# Changing a minibinder against dCTP deaminase

The target is the dUMP-forming dCTP deaminase from Euryarchaeota.

Target sequence: MILSSSEIERRLRGEDMSGDLVIEPYSEECQQPASYDLRVGGDFVLPPRVCTLVNTLERVELPSDLAATMRCRSSFGRRGVILTAGFVDPGFRGQLTLCLVNMGAEHLTLRKNDRVVQIIFHQVSDGKNAYSGRYQDSTGVIQAR

Starting binder: GEDPNAEVLLDIEAGGEVVARLERVGNQHQLDFLDENLSFEEMELLAQIAMQKVANLAQGRETDPRMEALQAELEAAR

The predicted pose of the binder on its target:
């Protein structure tokens, strides 16, 4: 089940005992009906045919009952950019790293705060605490699954 | 790429050959795929190795079990 905008906002307010969803910084302008637009955290140049690691502006924290997928926003994807490794596991905490491949022939420039990908939150069935102790916190790197 | 300002952070090997190269160019990271015959599975594993390496550098770590597991998966995919 995909979270709507109202459900995303409810989870951000921390009214659930299963753990909070965190998107920091949060902007209402990035909120979509069933997704959230992530912004790039700085200026990047995407050379043709290489994977460029691009960090998001936002730090996210997913509770144990949510997973997420990411995909390029359609206007950005139509410019020939693909995102690889766009799955975010429950319990992830940190800034997201986007692995972007420019399939076009020209260098592309991203500027800080450009909205380039959307994150879609999915309810995990029986997602209450399956965690039992061995958790290693990875920061600043996209978790590809 | 022949960029004199590029810093090589990791050469990723598989089957005794360097198949990808992670570099810092200015203030960003790039992964060059050096083997023209990489499968999609191999490219995804290489991207994950690159992302984990960057995370480890940010945390002051040389390696960890996840890096070793990803490298083993890469060798098995070949």
């Amino acid at each position: 089940m995909i979270l709507s905008s109202s459900e995303i906002e409810r989870r951000l307010r921390g009214e659930d005992m299963s753990g909070d969803l965190v998107i920091e910084p949060y902007s209402e302008e990035c909120q979509q009906p069933a997704s959230y637009d992530l912004r790039v955290g700085g200026d990047f140049v995407l050379p043709p045919r290489v994977c460029t690691l691009v960090n998001t502006l936002e730090r996210v924290e997913l509770p144990s009952d949510l997973a997420a997928t990411m995909r390029c926003r359609s206007s950005f994807g139509r410019r020939g950019v693909i995102l690889t490794a766009g799955f975010v596991d429950p319990g992830f905490r940190g800034q997201l790293t986007l692995c972007l491949v420019n399939m076009g022939a020209e260098h592309l420039t991203l500027r800080k705060n450009d909205r380039v990908v959307q994150i879609i939150f999915h309810q995990v069935s029986d997602g209450k605490n399956a965690y039992s102790g061995r958790y290693q916190d990875s920061t600043g790197v996209i978790q590809a699954r | 790429g022949e960029d004199p300002n590029a810093e090589v952070l990791l050469d990723i090997e598989a089957g005794g050959e360097v198949v990808a190269r992670l570099e810092r160019v200015g203030n960003q990271h790039q992964l060059d795929f050096l083997d023209e015959n990489l499968s999609f599975e191999e490219m995804e594993l290489l991207a994950q190795i690159a992302m984990q390496k960057v995370a480890n550098l940010a945390q002051g770590r040389e390696t960890d079990p996840r890096m070793e597991a990803l490298q083993a998966e890469l060798e098995a995919a070949r």

All structures and binding outcomes here are computational predictions, and none has been measured.

## A47H, M51F and R66E

How does the starting binder, our first parent, respond to A47H and M51F in helix 1 plus R66E in helix 2?

Result: Predicted binding is much weaker. In the parent, Ala47 rests on target Cys99, Met51 covers target Leu53, Thr97 and Cys99, and Arg66 has no lasting contact. The variant cannot be placed reliably on the target, so its contacts are unknown. The new rings may crowd the helix face.

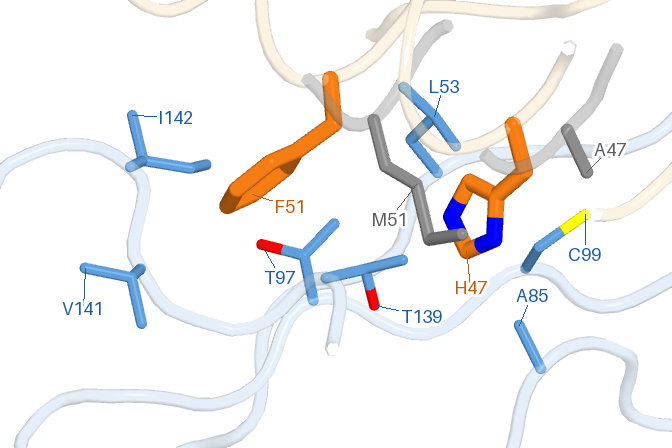
M51F and A47H, with old side chains gray, new ones orange and target residues, including Leu53, Thr97 and Cys99, blue. Throughout, dashed lines are the polar contacts of just the one model drawn; the text goes by what most predictions agree on, which may be fewer bonds.

## E44L, Q59R and R66E

What happens with E44L and Q59R in helix 1, together with R66E?

Result: Predicted affinity is lower. Binder Glu44 only grazes target Ala85, whereas Leu44 lies against Thr84 in the same target loop. Binder positions 59 and 66 make no consistent contact before or after. A hydrocarbon side chain may suit the loop's polar groups poorly, but the effects of the three changes cannot be separated.

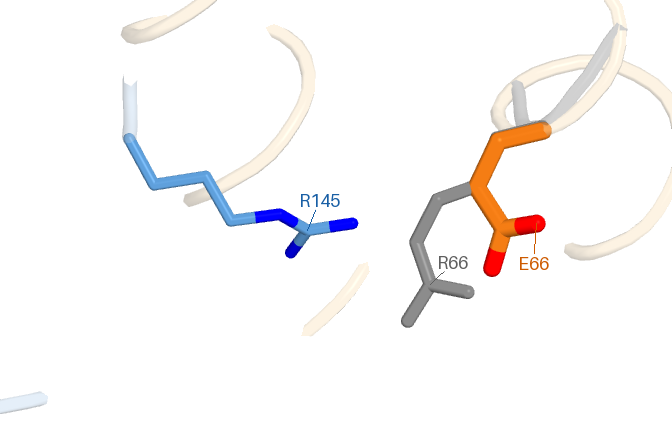
R66E near target Arg145, with the old binder overlaid on the new pose.

## E44D

What does shortening an acidic side chain in helix 1 with E44D do?

Result: The change is computed to be favorable, and this variant becomes the parent. Where Glu44 merely brushes target Ala85, Asp44 hydrogen-bonds to target Thr84 and the backbone of Ala85. The charge is unchanged, so the gain probably comes from geometry: with one less methylene, the carboxylate sits where the loop can donate hydrogen bonds.

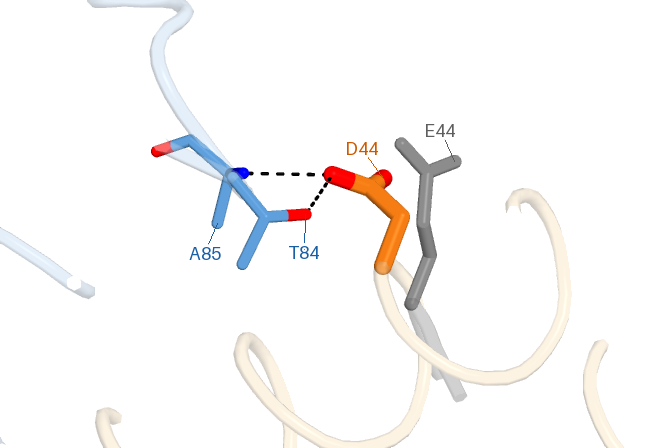
E44D beside target Thr84 and Ala85.

## A47L

How does A47L, a larger hydrophobic residue in helix 1, fare?

Result: It is predicted to be highly damaging. Binder Ala47 sits against target Cys99, but with Leu47 no dependable model of the complex emerges. Since this is the only change, a likely reading is that the space fits a methyl group and leucine keeps the helix from settling.

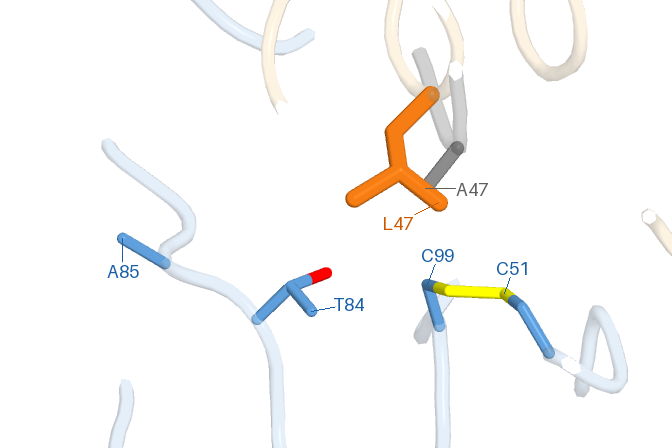
A47L with target Cys51, Thr84, Ala85 and Cys99.

## D44Q

What follows when D44Q puts a longer, neutral amide in helix 1?

Result: Predicted binding is weaker. The hydrogen bonds from binder Asp44 to target Thr84 and Ala85 disappear, and Gln44 only skims those residues. Glutamine is as long as glutamate, which again suggests that a polar group needs the proper reach here.

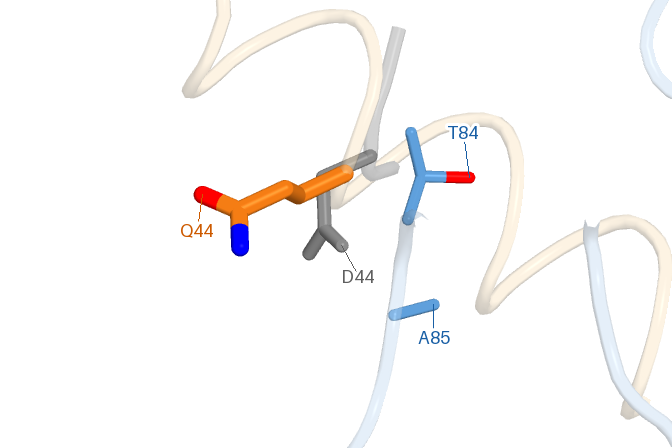
D44Q next to target Thr84 and Ala85.

## Q28N

What is the effect of Q28N, which shortens an amide side chain in strand 3?

Result: Predicted affinity is far lower. Binder Gln28 lies on target Phe44 and hydrogen-bonds to the backbone of target Val45. Asn28 keeps the packing but loses the bond, and the binder moves, bringing its Gln30 against target Val50. Asparagine appears too short to reach that backbone, so the same trimming that helps at position 44 hurts here.

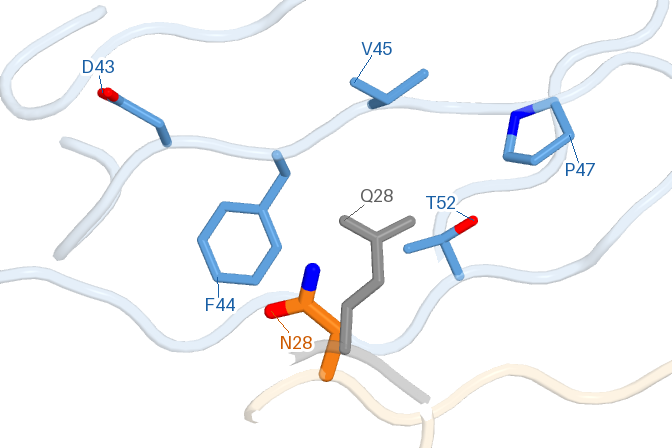
Q28N among target residues including Phe44, Val45 and Pro47.

## L31F, D32S and F33I

How do L31F, D32S and F33I, neighbors in strand 3, act together?

Result: The set is computed to be strongly unfavorable. Binder Phe31 retains leucine's packing and backbone hydrogen bond with target Cys51 and also reaches target Cys99. Ser32, like Asp32, hardly meets target Val50. The parent's Phe33 rests on target Cys51 and Val101, while Ile33 finds no stable partner.

The binder shifts, and its Gln30 picks up target Val50 and Thr52. The added contacts may fail to offset the loss of the ring at position 33, or the bulk at 31 may itself be costly.

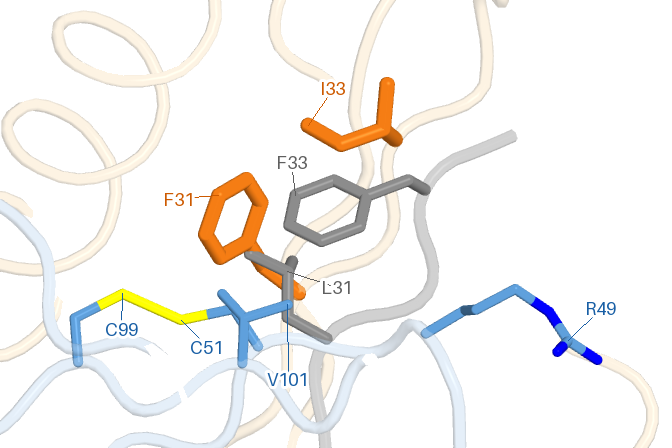
L31F and F33I with target Arg49, Cys51, Cys99 and Val101.

## L31W

What does L31W do on its own in strand 3?

Result: Predicted binding is far weaker. Trp31 keeps the backbone bond and packing that Leu31 makes with target Cys51, and adds target Leu53. However, the binder repositions: Gln30 trades target Pro47 for Val50, Met43 meets target Met103, Phe33 leaves target Val101, and Asp44 loses its bond to target Thr84. The large indole seems to gain local contact by displacing the rest of the interface.

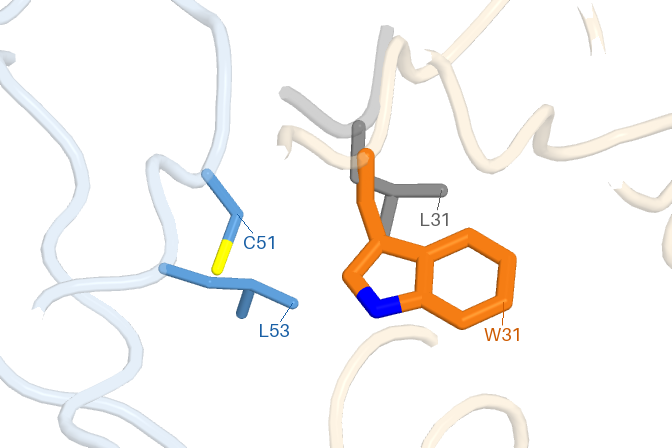
L31W beside target Cys51 and Leu53.

## Q30M, L31Y and D44K

What comes of combining Q30M and L31Y in strand 3 with D44K in helix 1?

Result: The combination is predicted to be severely deleterious. Binder Met30 adds target Thr52 to glutamine's contact with Pro47, and Tyr31 preserves the interactions with target Cys51. Lys44 gives up aspartate's hydrogen bonds and only grazes target Ile82.

In the altered pose, binder Phe33 meets target Arg49, binder Phe40 and Met43 meet target Met103, and binder Ala47 leaves target Cys99. Both the ring at 31 and the missing aspartate are plausible causes.

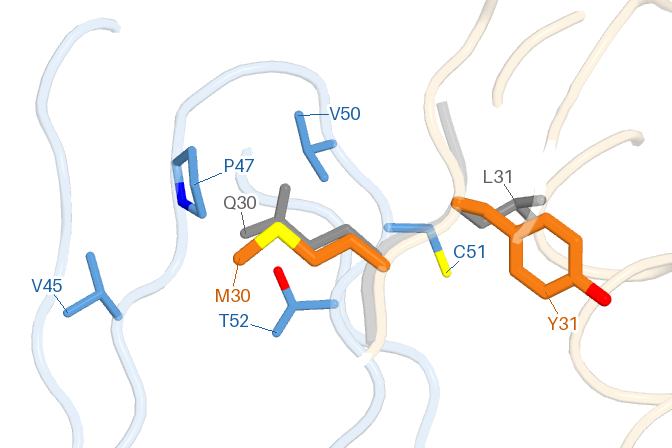
Q30M and L31Y near target Pro47, Cys51 and Thr52.

## Q30W, M43N and P65F

How does the parent respond to Q30W in strand 3, M43N in helix 1 and P65F in helix 2?

Result: Predicted affinity is much lower. Binder Trp30 spreads over target Pro47, Val50 and Thr52, whereas Gln30 covers only Pro47. Asn43 loses methionine's faint touch on target Thr84, and position 65 stays unengaged. These contacts do not explain so large a drop.

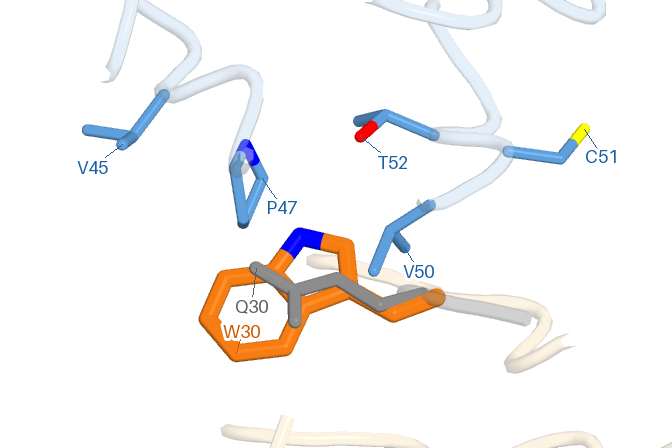
Q30W with target residues including Pro47, Val50 and Thr52.

## P65V

Does P65V in helix 2 alter the prediction?

Result: The change is predicted to be neutral, and the parent is kept. Neither Pro65 nor Val65 holds a steady contact with the target, and proline's rigid ring appears dispensable in this parent.

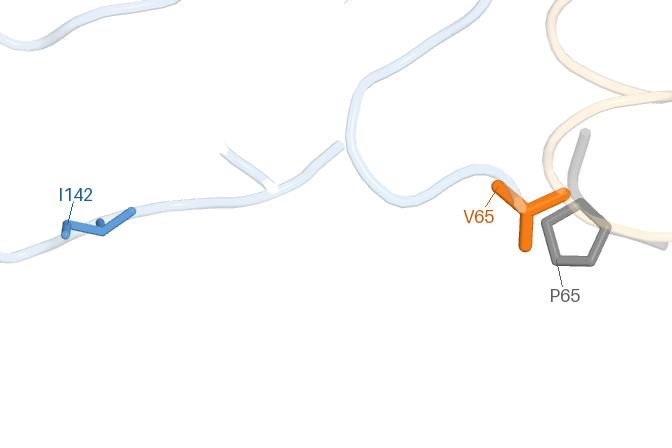
P65V with target Ile142.

## D44S

What happens when D44S places a small hydroxyl side chain in helix 1?

Result: This is computed to be unfavorable. Ser44 only brushes target Thr84 and Ala85, to which Asp44 hydrogen-bonds, and the binder shifts. Being small and polar seems insufficient, perhaps because serine lacks the carboxylate's reach and strength as an acceptor.

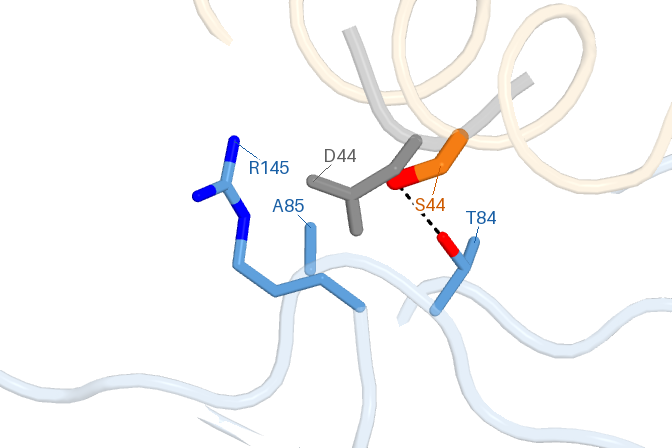
D44S with target Thr84, Ala85 and Arg145.

## L31M, F33N and R66W

How do L31M and F33N in strand 3 fare alongside R66W in helix 2?

Result: Predicted binding is markedly weaker. Binder Met31 engages target Cys51 as leucine does, but Asn33 loses phenylalanine's hold on target Cys51 and Val101. Position 66 has no lasting contact either way. As the binder moves, its Gln30 gains target Thr52 and its Met51 leaves target Cys99. Replacing a hydrophobic ring with a small amide is a likely cause, though it is not isolated.

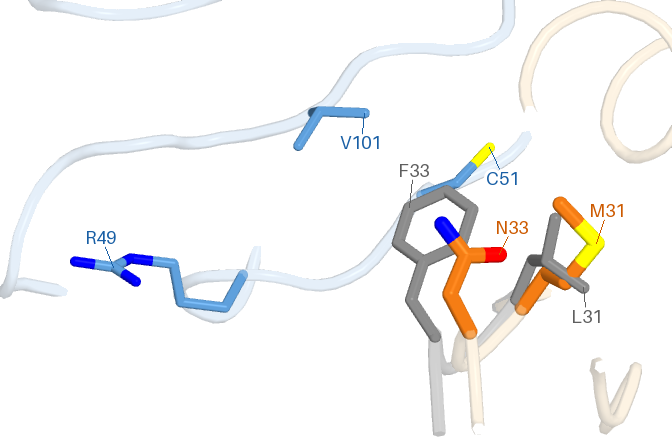
L31M and F33N near target Arg49, Cys51 and Val101.

## D32P, D44T and P65E

What do D32P in strand 3, D44T in helix 1 and P65E in helix 2 produce?

Result: Together they are predicted to be deleterious. In a shifted pose, binder Pro32 presses on target Val50, which Asp32 scarcely reaches, and position 65 remains unengaged. Thr44 lies against target Thr84 without aspartate's hydrogen bonds. Their loss would fit the other results at position 44, although the accompanying changes may contribute.

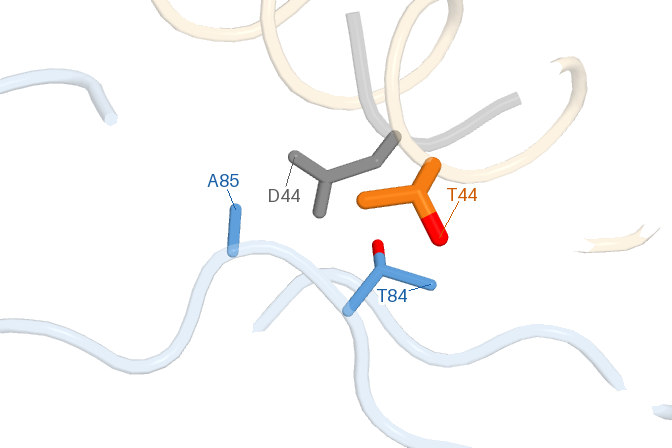
D44T beside target Thr84 and Ala85.

## H29Y, Q30L and M51K

What is the effect of H29Y and Q30L in strand 3 with M51K in helix 1?

Result: Predicted affinity is higher, and all three changes join Asp44 in the new parent. Binder Tyr29 keeps histidine's backbone hydrogen bond and packing with target Leu53. With some movement of the binder, Leu30 extends glutamine's contact with target Pro47 to Val50 and Thr52, a largely nonpolar patch.

Lys51 lies on target Thr97 and Cys99, as Met51 does, and adds a hydrogen bond to the backbone of target Ala85. Lysine can do both because its hydrocarbon stem packs while its amine donates to a carbonyl. The gains at 30 and 51 are plausible explanations, but no single change can take the credit.

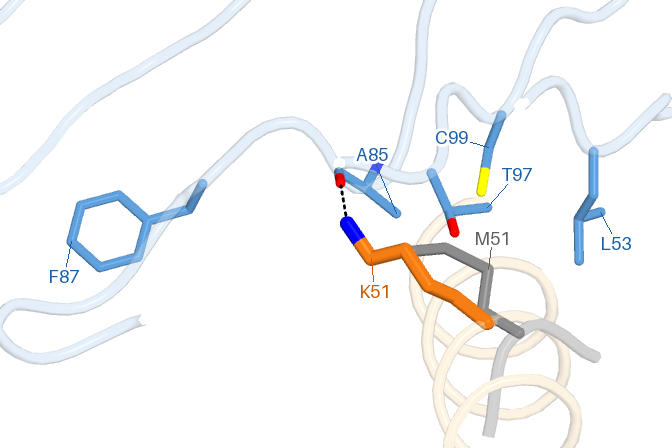
M51K among target residues including Ala85, Thr97 and Cys99.

## E7R, A47G and Q48M

How does this parent take E7R in strand 1 with A47G and Q48M in helix 1?

Result: The changes are predicted to be tolerated, with no clear gain, and are not carried forward. Binder Gly47 only skims target Thr84, Ala85 and Cys99, where Ala47 rests on Cys99. Met48 lies on target Ala85 like Gln48, and position 7 stays out of the interface.

The binder shifts so that its Phe40 meets target Thr84 and its Lys51 bonds to the backbone of target Thr97. These gains may compensate for the missing methyl group.

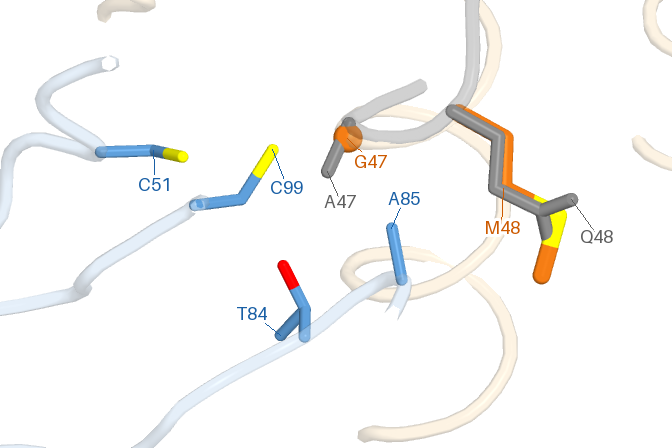
A47G and Q48M with target Cys51, Thr84, Ala85 and Cys99.

## T63H

What does T63H do in a binder loop?

Result: Predicted binding is about the same, so Thr63 stays. Neither residue engages the target consistently. The pose adjusts and binder Phe40 meets target Thr84, with no evident benefit.

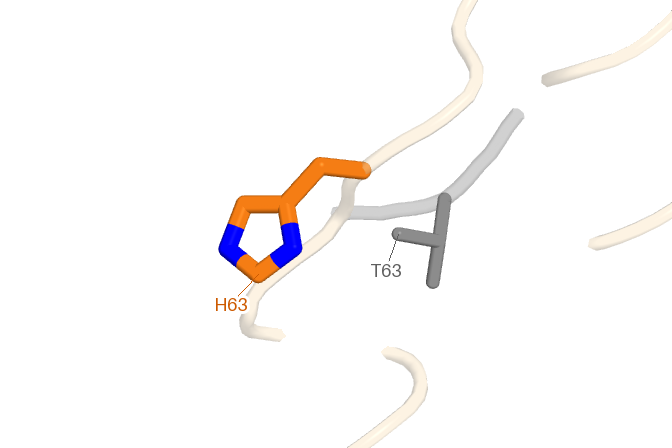
T63H, with the old binder overlaid on the new pose and no target residue near enough to draw.

## F33V, P65M and E68V

What follows from F33V in strand 3 with P65M and E68V in helix 2?

Result: The variant is computed to be very unfavorable. Binder Val33 loses phenylalanine's contacts with target Cys51 and Val101, Met65 loses proline's contact with target Tyr135 in this parent, and the binder moves. Position 68 has no steady partner before or after. Either loss could matter, but every variant that replaces Phe33 falls sharply, suggesting that smaller side chains cannot span this patch.

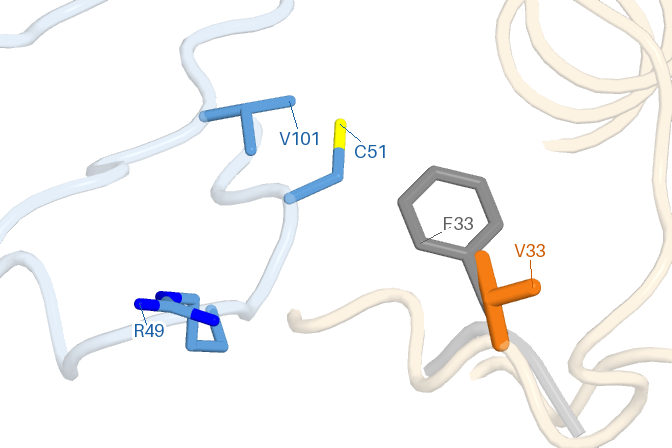
F33V near target Arg49, Cys51 and Val101.

## L30H

How does L30H, a polar ring in strand 3, compare with the parent?

Result: It is predicted to be neutral, and Leu30 is retained. His30 covers target Pro47, Val50 and Thr52 just as leucine does, while a shift brings binder Phe40 onto target Thr84. This position apparently accepts more than one kind of chemistry.

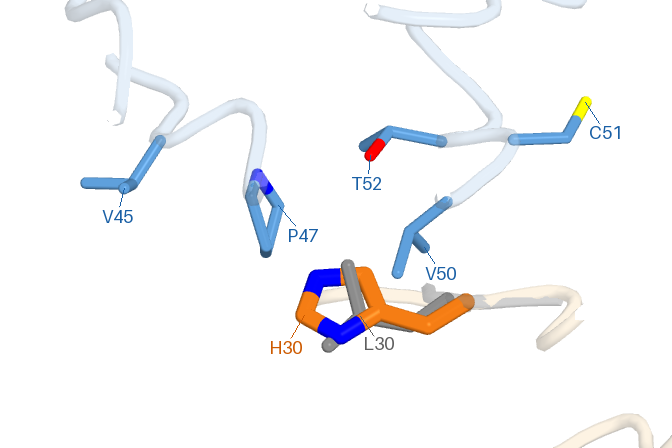
L30H with target residues including Pro47, Val50 and Thr52.

## E44D, H29Y, Q30L and M51K together

The best design carries these four changes. Its predicted binding is much stronger than that of the starting binder, and its interface is modelled with confidence.

Final binder: GEDPNAEVLLDIEAGGEVVARLERVGNQYLLDFLDENLSFEEMDLLAQIAKQKVANLAQGRETDPRMEALQAELEAAR

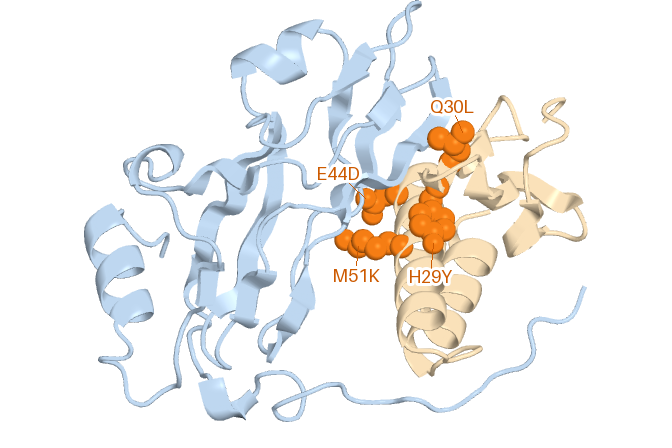
The final complex, with the target pale blue, the binder pale orange and side chains that differ from the start as orange spheres.

## What this target wants from a binder

The predictions favor a binder strand that pairs with the target's, through backbone hydrogen bonds from positions 29 and 31 to target Leu53 and Cys51. Along it, they favor Gln28, long enough to reach the backbone of target Val45, and a moderately sized Leu31. Tyr29 lies on target Leu53, and either leucine or histidine serves at 30. Phe33 appears important for covering target Cys51 and Val101, although it is never changed alone.

On helix 1, the predictions favor a short carboxylate at 44 for the target's Thr84 and Ala85, and a very small residue at 47 opposite target Cys99. Lys51, which both packs and hydrogen-bonds, belongs to a favorable combination. Binder positions 7, 48, 63 and 65 show some freedom.

The models argue against bulk at 47, aromatic rings at 31, shorter side chains at 28 or 33, and replacing Asp44. Extra packing in one spot is not expected to help if it pulls the binder away from these interactions.